Shaping a minibinder for a putative DNA alkylation repair enzyme

The surface our binder covers is mostly helical, with aromatic side chains set among many lysines and arginines. It belongs to a putative DNA alkylation repair enzyme, and against it lies a two-helix minibinder of 75 residues. Every structure and change in binding here is computed rather than measured.

Target: MTTAASVQKDLAAFARLNRVSDYLRFFKAGPGEYGEGDEFIGVRVPDSREVAKAHKDLPLSEIQKLLDSKIHEERFVGLAILIYRFKKAQHPKSLDLQVQKEIFDFYMKNLYSQRVNNWDLIDSTAPYLGYYLLGRPGTTKLLDQLAASESLWERRAAVMFTFAFIREFELDDTLRLCKKLLNDPHDLMHKACGWMLRELGKQDLGALREFLAANVGRMPRTMLRYAIEKMSERERKEWLKR

Starting binder: MEDYEDAFHEYFEMEDEFDDFLEEAEDYLQDIAELLASGVITLEEFLSRYEEVEDAVEEASEAYEESLREFDKMI

A model of the two together, with the target as the first chain:
């Protein structure tokens, strides 16, 4: 039986302490930065994912111990295991709605308690978990509450949940949230919204152009640059002039 | 910073796509094994489809390994 301790042991075998300073920079864990106080042991993402694959049966009570860790890579692995199990519960040959609900509720508890607290932790989870929300009563209210949160990570999760909706051609929540977040002060919100608008444009370029036409004068530069990245060079230059 | 974020997302997407592909390949191999066992396809048909899957897995594996090498250059 796998335990949080066995995961921690496997991760420690991959530790590369000479990488810790790079991770502090990449995840902005210095004083006054959005990741302040986070700790790293220098495990590469591919190695963390291999550890997660070896421990897919880790029970939620043991995953909680990983999510309670100050060590970023331990939280990353705990979340990766959670997502592997969520994806299995969504797969048609192993469909399990009760497991999906249990995993989603567990994730939200940890999001609200600041265990999911950097961009990589959100970006590797919310895009999959958004499929649980698709078409469910109460989703609009939940997303609006998250987007209005004082927590940067709750706001980013709200936007990143809509990635699943975009892939299923449901665009309204992305457009609504990105409009609400035009004045968000944080660069990571500009990037997340811009990224989702870019993905929305892949599905419906006309909808993206309409959003831009209505909002370009108020859009943060980073959000605009991200949103139009897949447009032709000519069209990108036209939008950037505005 | 943006370079690492972009590299993370590119690698993560490639790794996720590769894992999904491997799962689909395993499902397909199970399906055609059942078709063989029930007599719906011949052994020759089974072996031909099996070889096609092996070739596809090798191609996907090479793409994943290239993505891993590109990600490793960023750190």
């Amino acid at each position: 039986m796998t335990t949080a301790a066995s995961v921690q042991k496997d991760l420690a075998a991959f530790a590369r302490l000479n990488r810790v300073s790079d991770y502090l920079r990449f995840f902005k864990a210095g004083p006054g930065e959005y990741g302040e106080g986070d700790e790293f042991i220098g495990v590469r993402v591919p190695d963390s994912r291999e550890v997660a694959k070896a421990h897919k049966d880790l029970p939620l009570s043991e995953i909680q111990k990983l999510l309670d860790s100050k060590i970023h890579e331990e939280r990353f692995v705990g979340l990766a295991i959670l997502i592997y199990r969520f994806k299995k519960a969504q797969h048609p040959k192993s469909l399990d709605l009760q497991v999906q609900k249990e995993i989603f509720d567990f994730y939200m508890k940890n999001l609200y308690s600041q265990r999911v607290n950097n961009w990589d932790l959100i970006d590797s989870t919310a895009p999959y978990l958004g499929y649980y929300l698709l078409g469910r009563p109460g989703t609009t209210k939940l997303l609006d509450q998250l987007a209005a949160s004082e927590s940067l990570w709750e706001r980013r999760a709200a936007v990143m949940f809509t990635f699943a909706f975009i892939r299923e051609f449901e665009l309204d929540d992305t457009l609504r949230l990105c409009k609400k977040l035009l004045n968000d002060p944080h660069d990571l919100m500009h990037k997340a919204c811009g990224w989702m608008l870019r993905e929305l444009g892949k599905q419906d370029l006309g909808a993206l152009r309409e959003f831009l036409a209505a909002n370009v004068g108020r859009m943060p530069r980073t959000m605009l640059r991200y949103a139009i990245e897949k447009m032709s060079e000519r069209e990108r230059k036209e939008w950037l002039k505005r | 910073m943006e370079d690492y974020e972009d590299a993370f997302h590119e690698y993560f997407e490639m790794e996720d796509e590769f894992d999904d592909f491997l799962e689909e390949a395993e499902d397909y191999l199970q399906d055609i094994a059942e078709l063989l066992a029930s007599g719906v396809i011949t052994l020759e048909e089974f072996l031909s489809r099996y070889e096609e899957v092996e070739d596809a897995v090798e191609e996907a594996s090479e793409a994943y390994e290239e993505s891993l090498r590109e990600f490793d250059k960023m750190i």

Each trial mutates the best binder so far, called the template, and is compared with it.

Q: Binder Y4 rests on target F26, F27 and W119, and binder F8 on target V45, F76, W119 and D120. With Y4E+F8Y, does the binder become more or less sticky?

A: Far less sticky, by prediction. E4 keeps only target F26, while Y8 trades target F76 for F26 and F27. Putting a charge on an aromatic patch is a likely cost, though neither mutation is isolated.

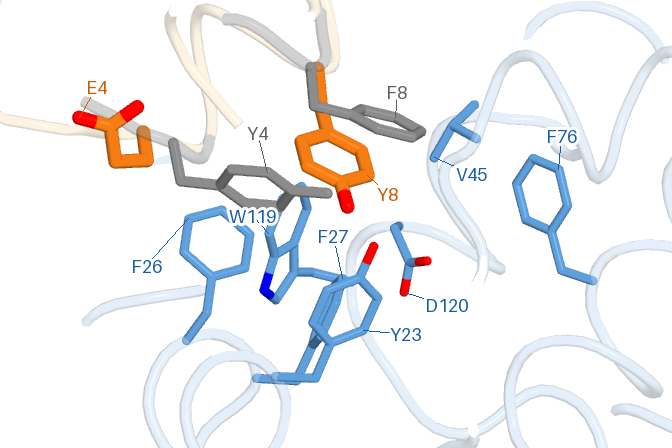
Y4E+F8Y near target F26, F27 and W119, with old side chains gray, new ones orange and target residues blue. These views use one predicted model apiece and draw its polar contacts as dashes; only those that persist from model to model count as bonds in the text.

Q: Binder E2 pairs with target K191, Y11 covers target V45 and P46, and D16 bonds to target K87 and Y128. How does E2M+Y11R+D16A affect the bound state?

A: The modelled complex is greatly destabilised. M2 and A16 form no salt bridges, and R11 keeps only target P46. Removing two acids and adding arginine probably suits this basic surface poorly.

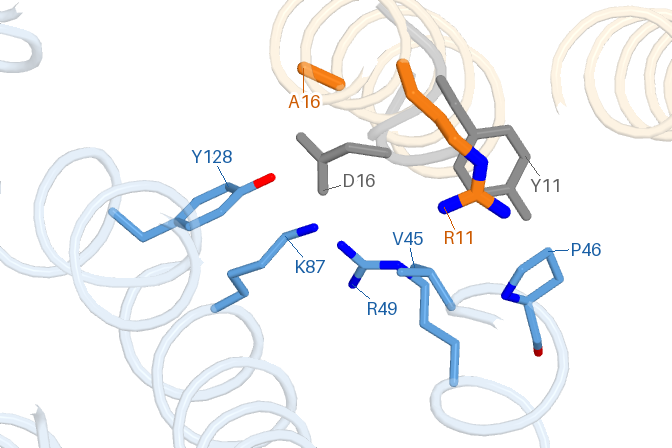
Y11R+D16A near target V45, P46, K87 and Y128.

Q: Binder F8 sits between target V45 and W119, F71 covers target V45 and P46, and M74 grazes target F26. What is the expected outcome of F8W+F71D+M74F?

A: Binding is likely impaired. W8 keeps the same partners, but neither D71 nor F74 makes lasting contact. The lost nonpolar cover at position 71 may be responsible.

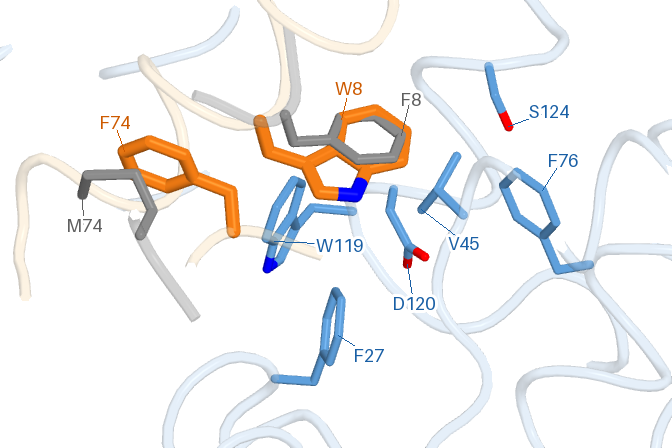
F8W+M74F with target V45, F76 and W119.

Q: Binder Y11 lies on target V45 and P46, and F12 on target R49, S124 and Y128. Is the effect of Y11F+F12Y on affinity positive, negative or null?

A: About null, as computed, so the template stays. Both rings keep their partners, and Y12 adds target F76 and a hydrogen bond to target R49. Either ring seems to serve at both positions.

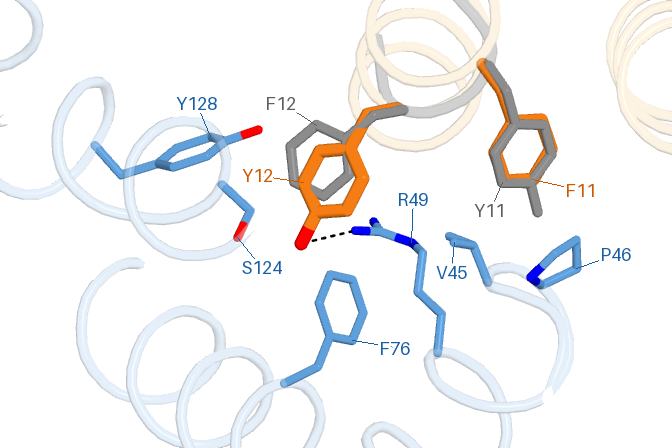
Y11F+F12Y near target P46, R49, F76 and Y128.

Q: Binder F8 and H9 both lean on target W119, H9 also touches target W195 and hydrogen-bonds to target D123, and I75 brushes target R19, Y23 and F26. After F8E+H9D+I75L, does the binder attach better?

A: No, it is predicted to attach far less well, and it has no reliable placement from which to read contacts. The new acids may be repelled by target D120 and D123.

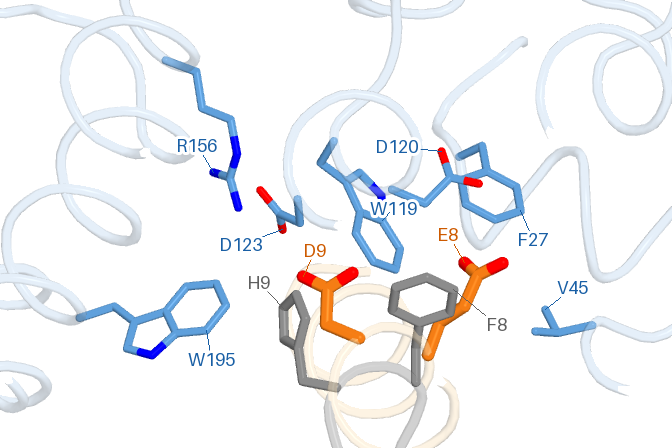
F8E+H9D laid onto the template's pose, near target W119, D120 and D123.

Q: Binder H9 meets target W119, D123 and W195, while F71 covers target V45 and P46. Is H9F+F71Y beneficial, detrimental or neutral?

A: Strongly detrimental in the prediction, again with no dependable bound arrangement. Phenylalanine cannot supply histidine's hydrogen bond, and an arrangement survived the harsher F71D, so suspicion falls on H9F.

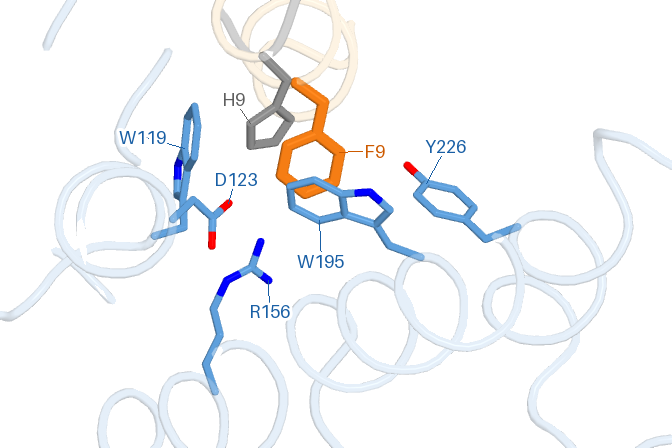
H9F near target W119, D123 and W195.

Q: Binder Y4 rests on target F26, F27 and W119, while D27 hydrogen-bonds to target H91 and touches K93 beside it. Does Y4E+D27E make the binder more or less sticky?

A: Much less sticky, as modelled. E27 still bonds to target H91. E4 gains a salt bridge to target K28 but gives up target F27 and W119, apparently a poor exchange.

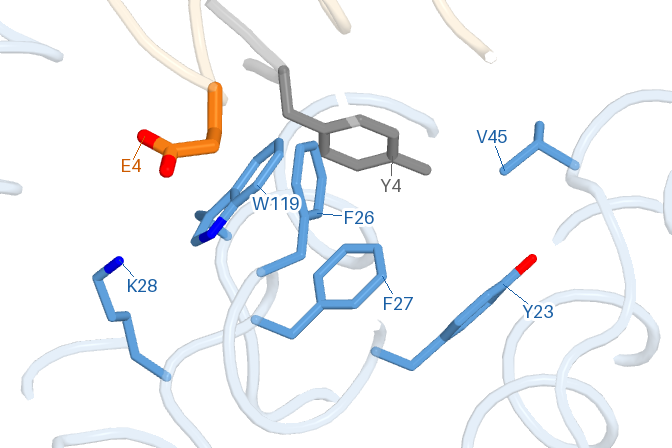
Y4E near target F26, F27, K28 and W119.

Q: Binder D72, on the second helix, forms a salt bridge with target R44. How would you characterise the impact of D72N on the bound state?

A: It is predicted to be stabilised, and this variant becomes the template. N72 only skims target R44 and P46, so the contacts do not explain the gain.

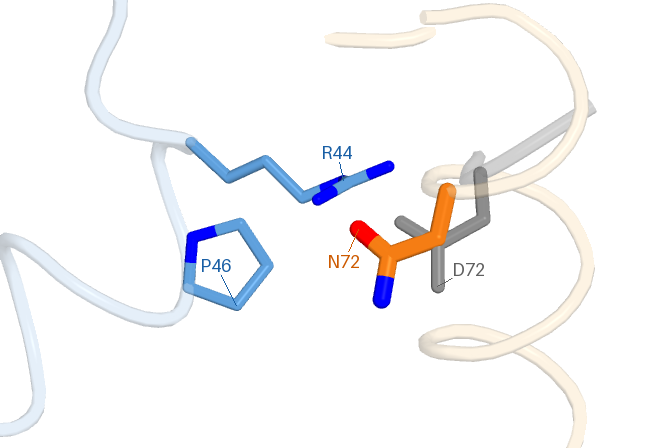
D72N near target R44 and P46.

Q: Binder Y11 covers target V45 and P46, D20 pairs with target K87, and N72 skims target R44 and P46. What should we expect from Y11W+D20T+N72M?

A: Binding is likely comparable, and the template stands. W11 adds target R49 and M72 settles against target R44 and P46, but T20 loses the salt bridge. Gains and losses may cancel.

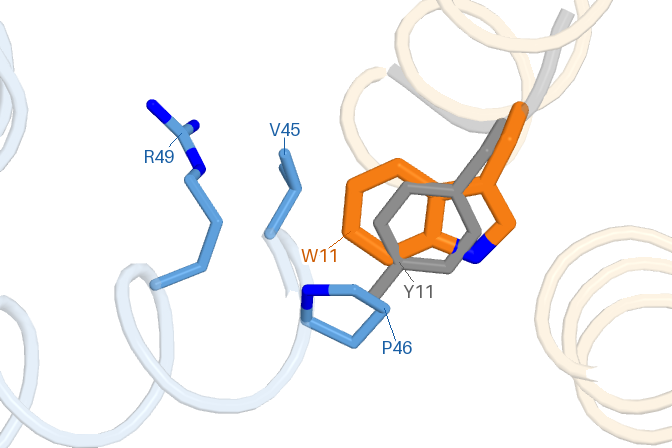
Y11W near target V45, P46 and R49.

Q: Binder Y4 lies on target F26, F27 and W119, and L68 on target P46. Is the effect of Y4T+L68Y on affinity positive, negative or null?

A: Strongly negative, by prediction. Y68 keeps target P46, whereas T4 reaches only target F26. Every variant lacking Y4 loses these same contacts, suggesting that its large ring matters, although it is never mutated alone.

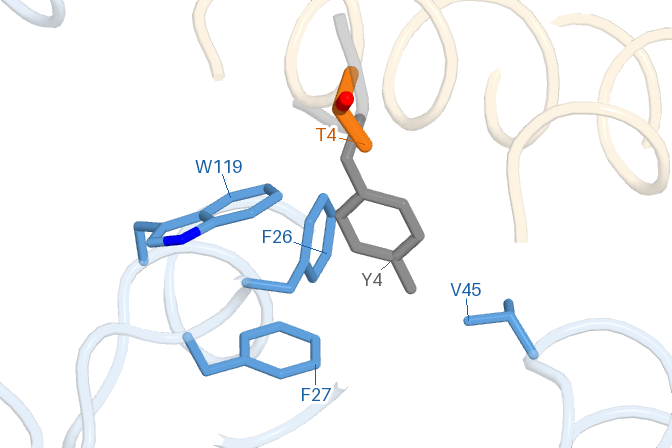
Y4T near target F26, F27 and W119.

Q: Binder E15 forms salt bridges with target R49 and K53, and the terminal I75 touches target Y23 and F26. After E15A+I75V, does the binder attach better?

A: Yes, it is expected to, and both mutations enter the template. A15 makes a backbone hydrogen bond with target R49, binder D19 picks up a salt bridge to that arginine, and V75 adds target R19. D19 may make the old acid dispensable, but either mutation could carry the gain.

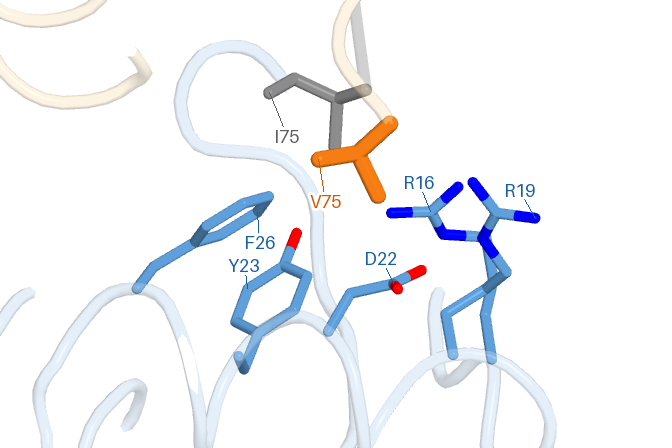
I75V near target R19, Y23 and F26.

Q: Binder F12 lies against target R49, S124 and Y128, A15 bonds to target R49, and M74 grazes target F26. Which label fits F12R+A15L+M74Q: beneficial, detrimental or neutral?

A: Detrimental, as computed. R12 holds only a hydrogen bond to target Y128, L15 leans on target R49, and Q74 remains peripheral. Binder D19 loses its salt bridges, perhaps because added charge and bulk disturb the region around target R49.

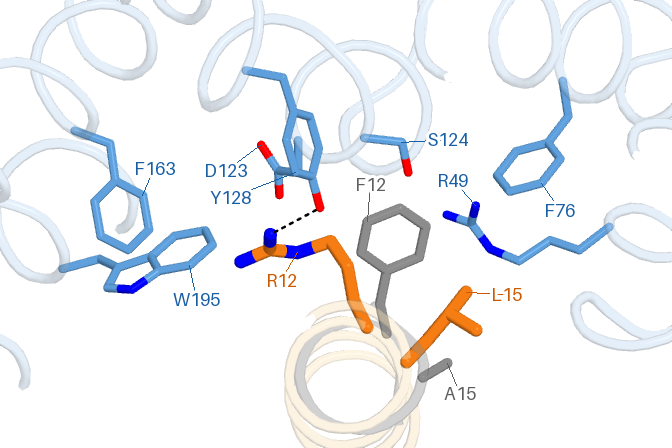
F12R+A15L near target R49, S124 and Y128.

Q: Binder D16 pairs with target K87 and bonds to target Y128, D27 bonds to target H91, and L68 touches target P46. With D16S+D27L+L68V, is the binder more or less sticky?

A: Stickier, by prediction, and all three join the template. S16 hydrogen-bonds to both old partners, L27 lies along target H91 and K93, and V68 keeps target P46. Binder Y11 and D19 gain hydrogen bonds to target R49 and Y84, respectively. The first helix may seat better, though no single mutation can be credited.

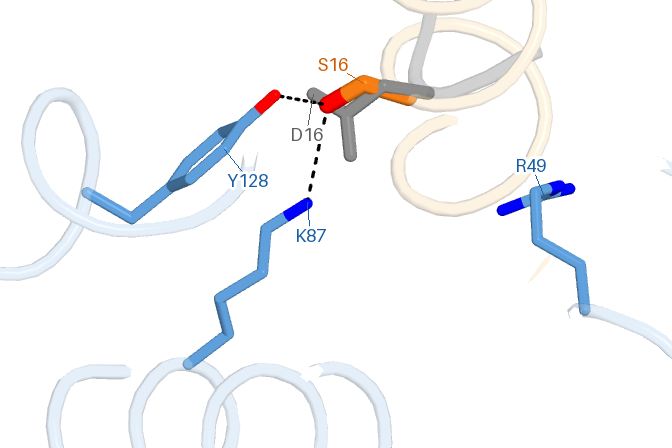
D16S near target R49, K87 and Y128.

Q: Binder L22, on the first helix, has no regular partner on the target. What does L22E do to the bound state?

A: The modelled state is essentially unaltered, so L22 stays. E22 just brushes target K53, probably too little to matter.

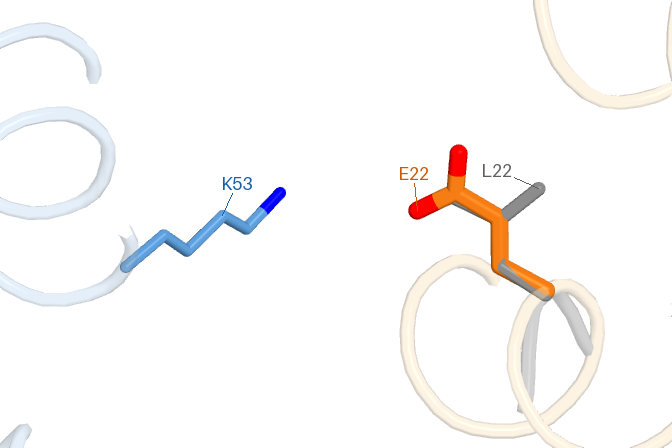
L22E near target K53.

Q: Binder V53 and E62, on the second helix, stand clear of the target. What is the expected outcome of V53T+E62P?

A: Likely comparable to the template, which is retained. Neither new residue reaches the target. Proline often disrupts helices, but no penalty shows here.

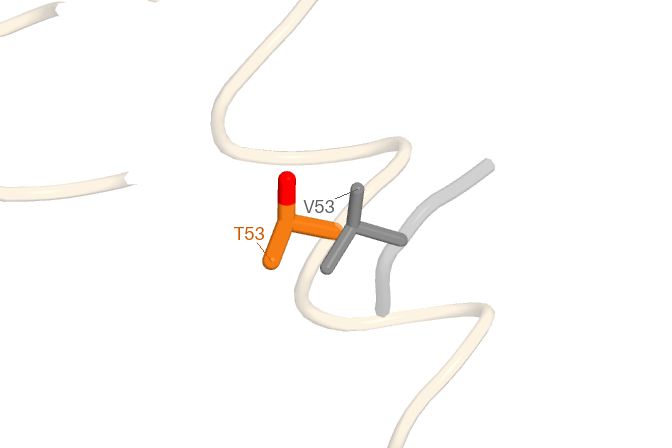
V53T, with no target residue close enough to draw.

Q: Binder F18, on the first helix, makes no lasting target contact. Is the effect of F18Y on affinity positive, negative or null?

A: Roughly null in the prediction, so F18 remains. The added hydroxyl apparently finds no partner on the target.

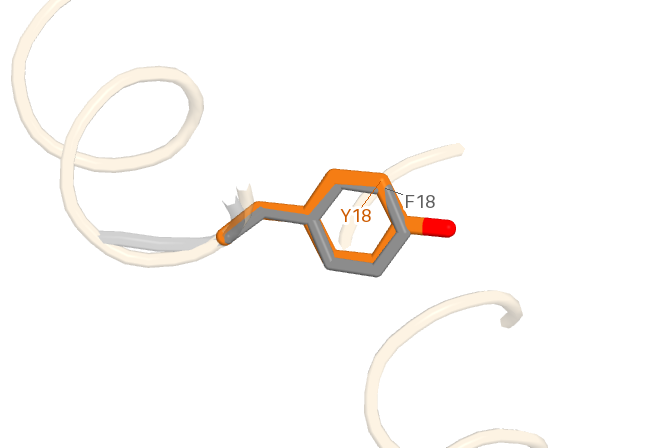
F18Y, with no target residue close enough to draw.

Q: Binder S16 bonds to target K87 and Y128, and D19 to target R49, K53 and Y84. After S16E+D19N, does the binder attach better?

A: No, predicted attachment is about as before, and the template holds. E16 forms salt bridges with target R49 and K87, while N19 hardly reaches that arginine. One acid may be standing in for the other.

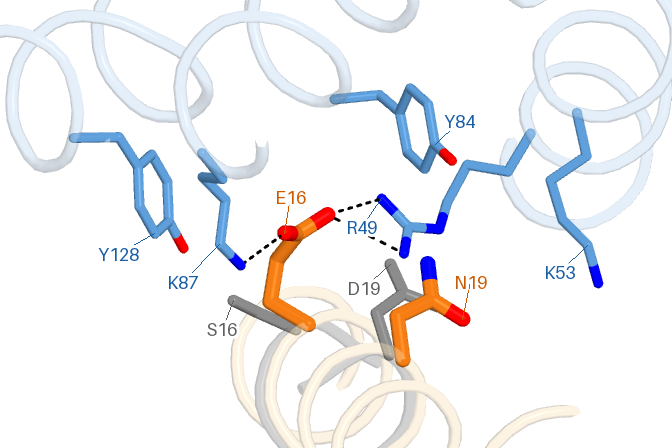
S16E+D19N near target R49, K53, Y84 and K87.

Q: Binder F12 rests on target R49, S124 and Y128. Is F12M beneficial, detrimental or neutral?

A: Neutral, as modelled, and F12 is kept. M12 touches target R49 and F76, suggesting that a flexible nonpolar chain can replace the ring.

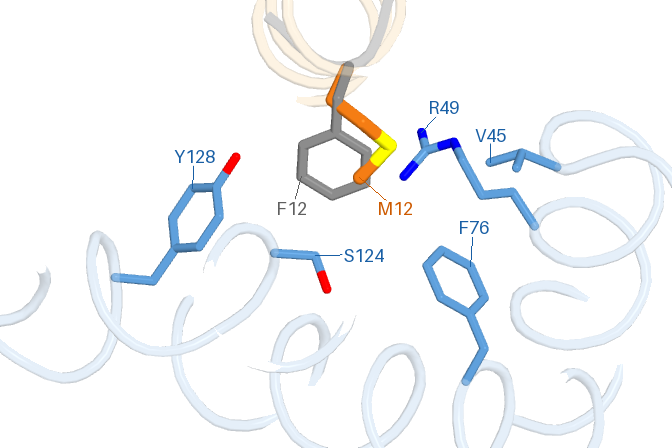
F12M near target R49, F76, S124 and Y128.

The best design carries E15A+D16S+D27L+L68V+D72N+I75V. It is predicted to bind far better than the start, and its interface is modelled with confidence.

Final binder: MEDYEDAFHEYFEMASEFDDFLEEAELYLQDIAELLASGVITLEEFLSRYEEVEDAVEEASEAYEESVREFNKMV

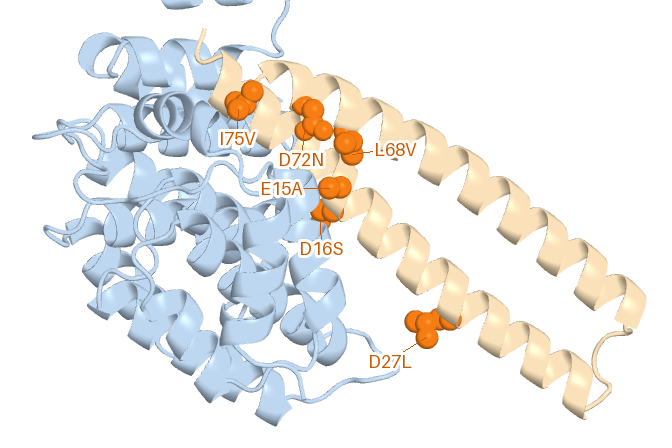
The final complex, with the target pale blue, the binder pale orange and the mutated side chains as orange spheres.

The predictions favor a binder whose first helix carries most of the interface: tyrosine at position 4 on target F26, F27 and W119, phenylalanine at 8 against target V45 and F76, and histidine at 9 bonding to target D123. They also favor rings at binder positions 11 and 71 over target V45 and P46, and an aromatic residue or methionine at 12. Much of this is inferred from combined mutations.

Around that core, the favored design sets acids at positions 2 and 5 against target K191, and at 19 against target R49 and K53. Yet not every salt bridge seems useful, since each predicted improvement includes the removal of an acid, leaving small residues at binder positions 15 and 16, leucine at 27 and asparagine at 72. The predictions argue against acids at 4, 8, 9 or 71, against shrinking Y4 or removing the hydrogen bond of H9, and against arginine at 11 or 12 beside target R49.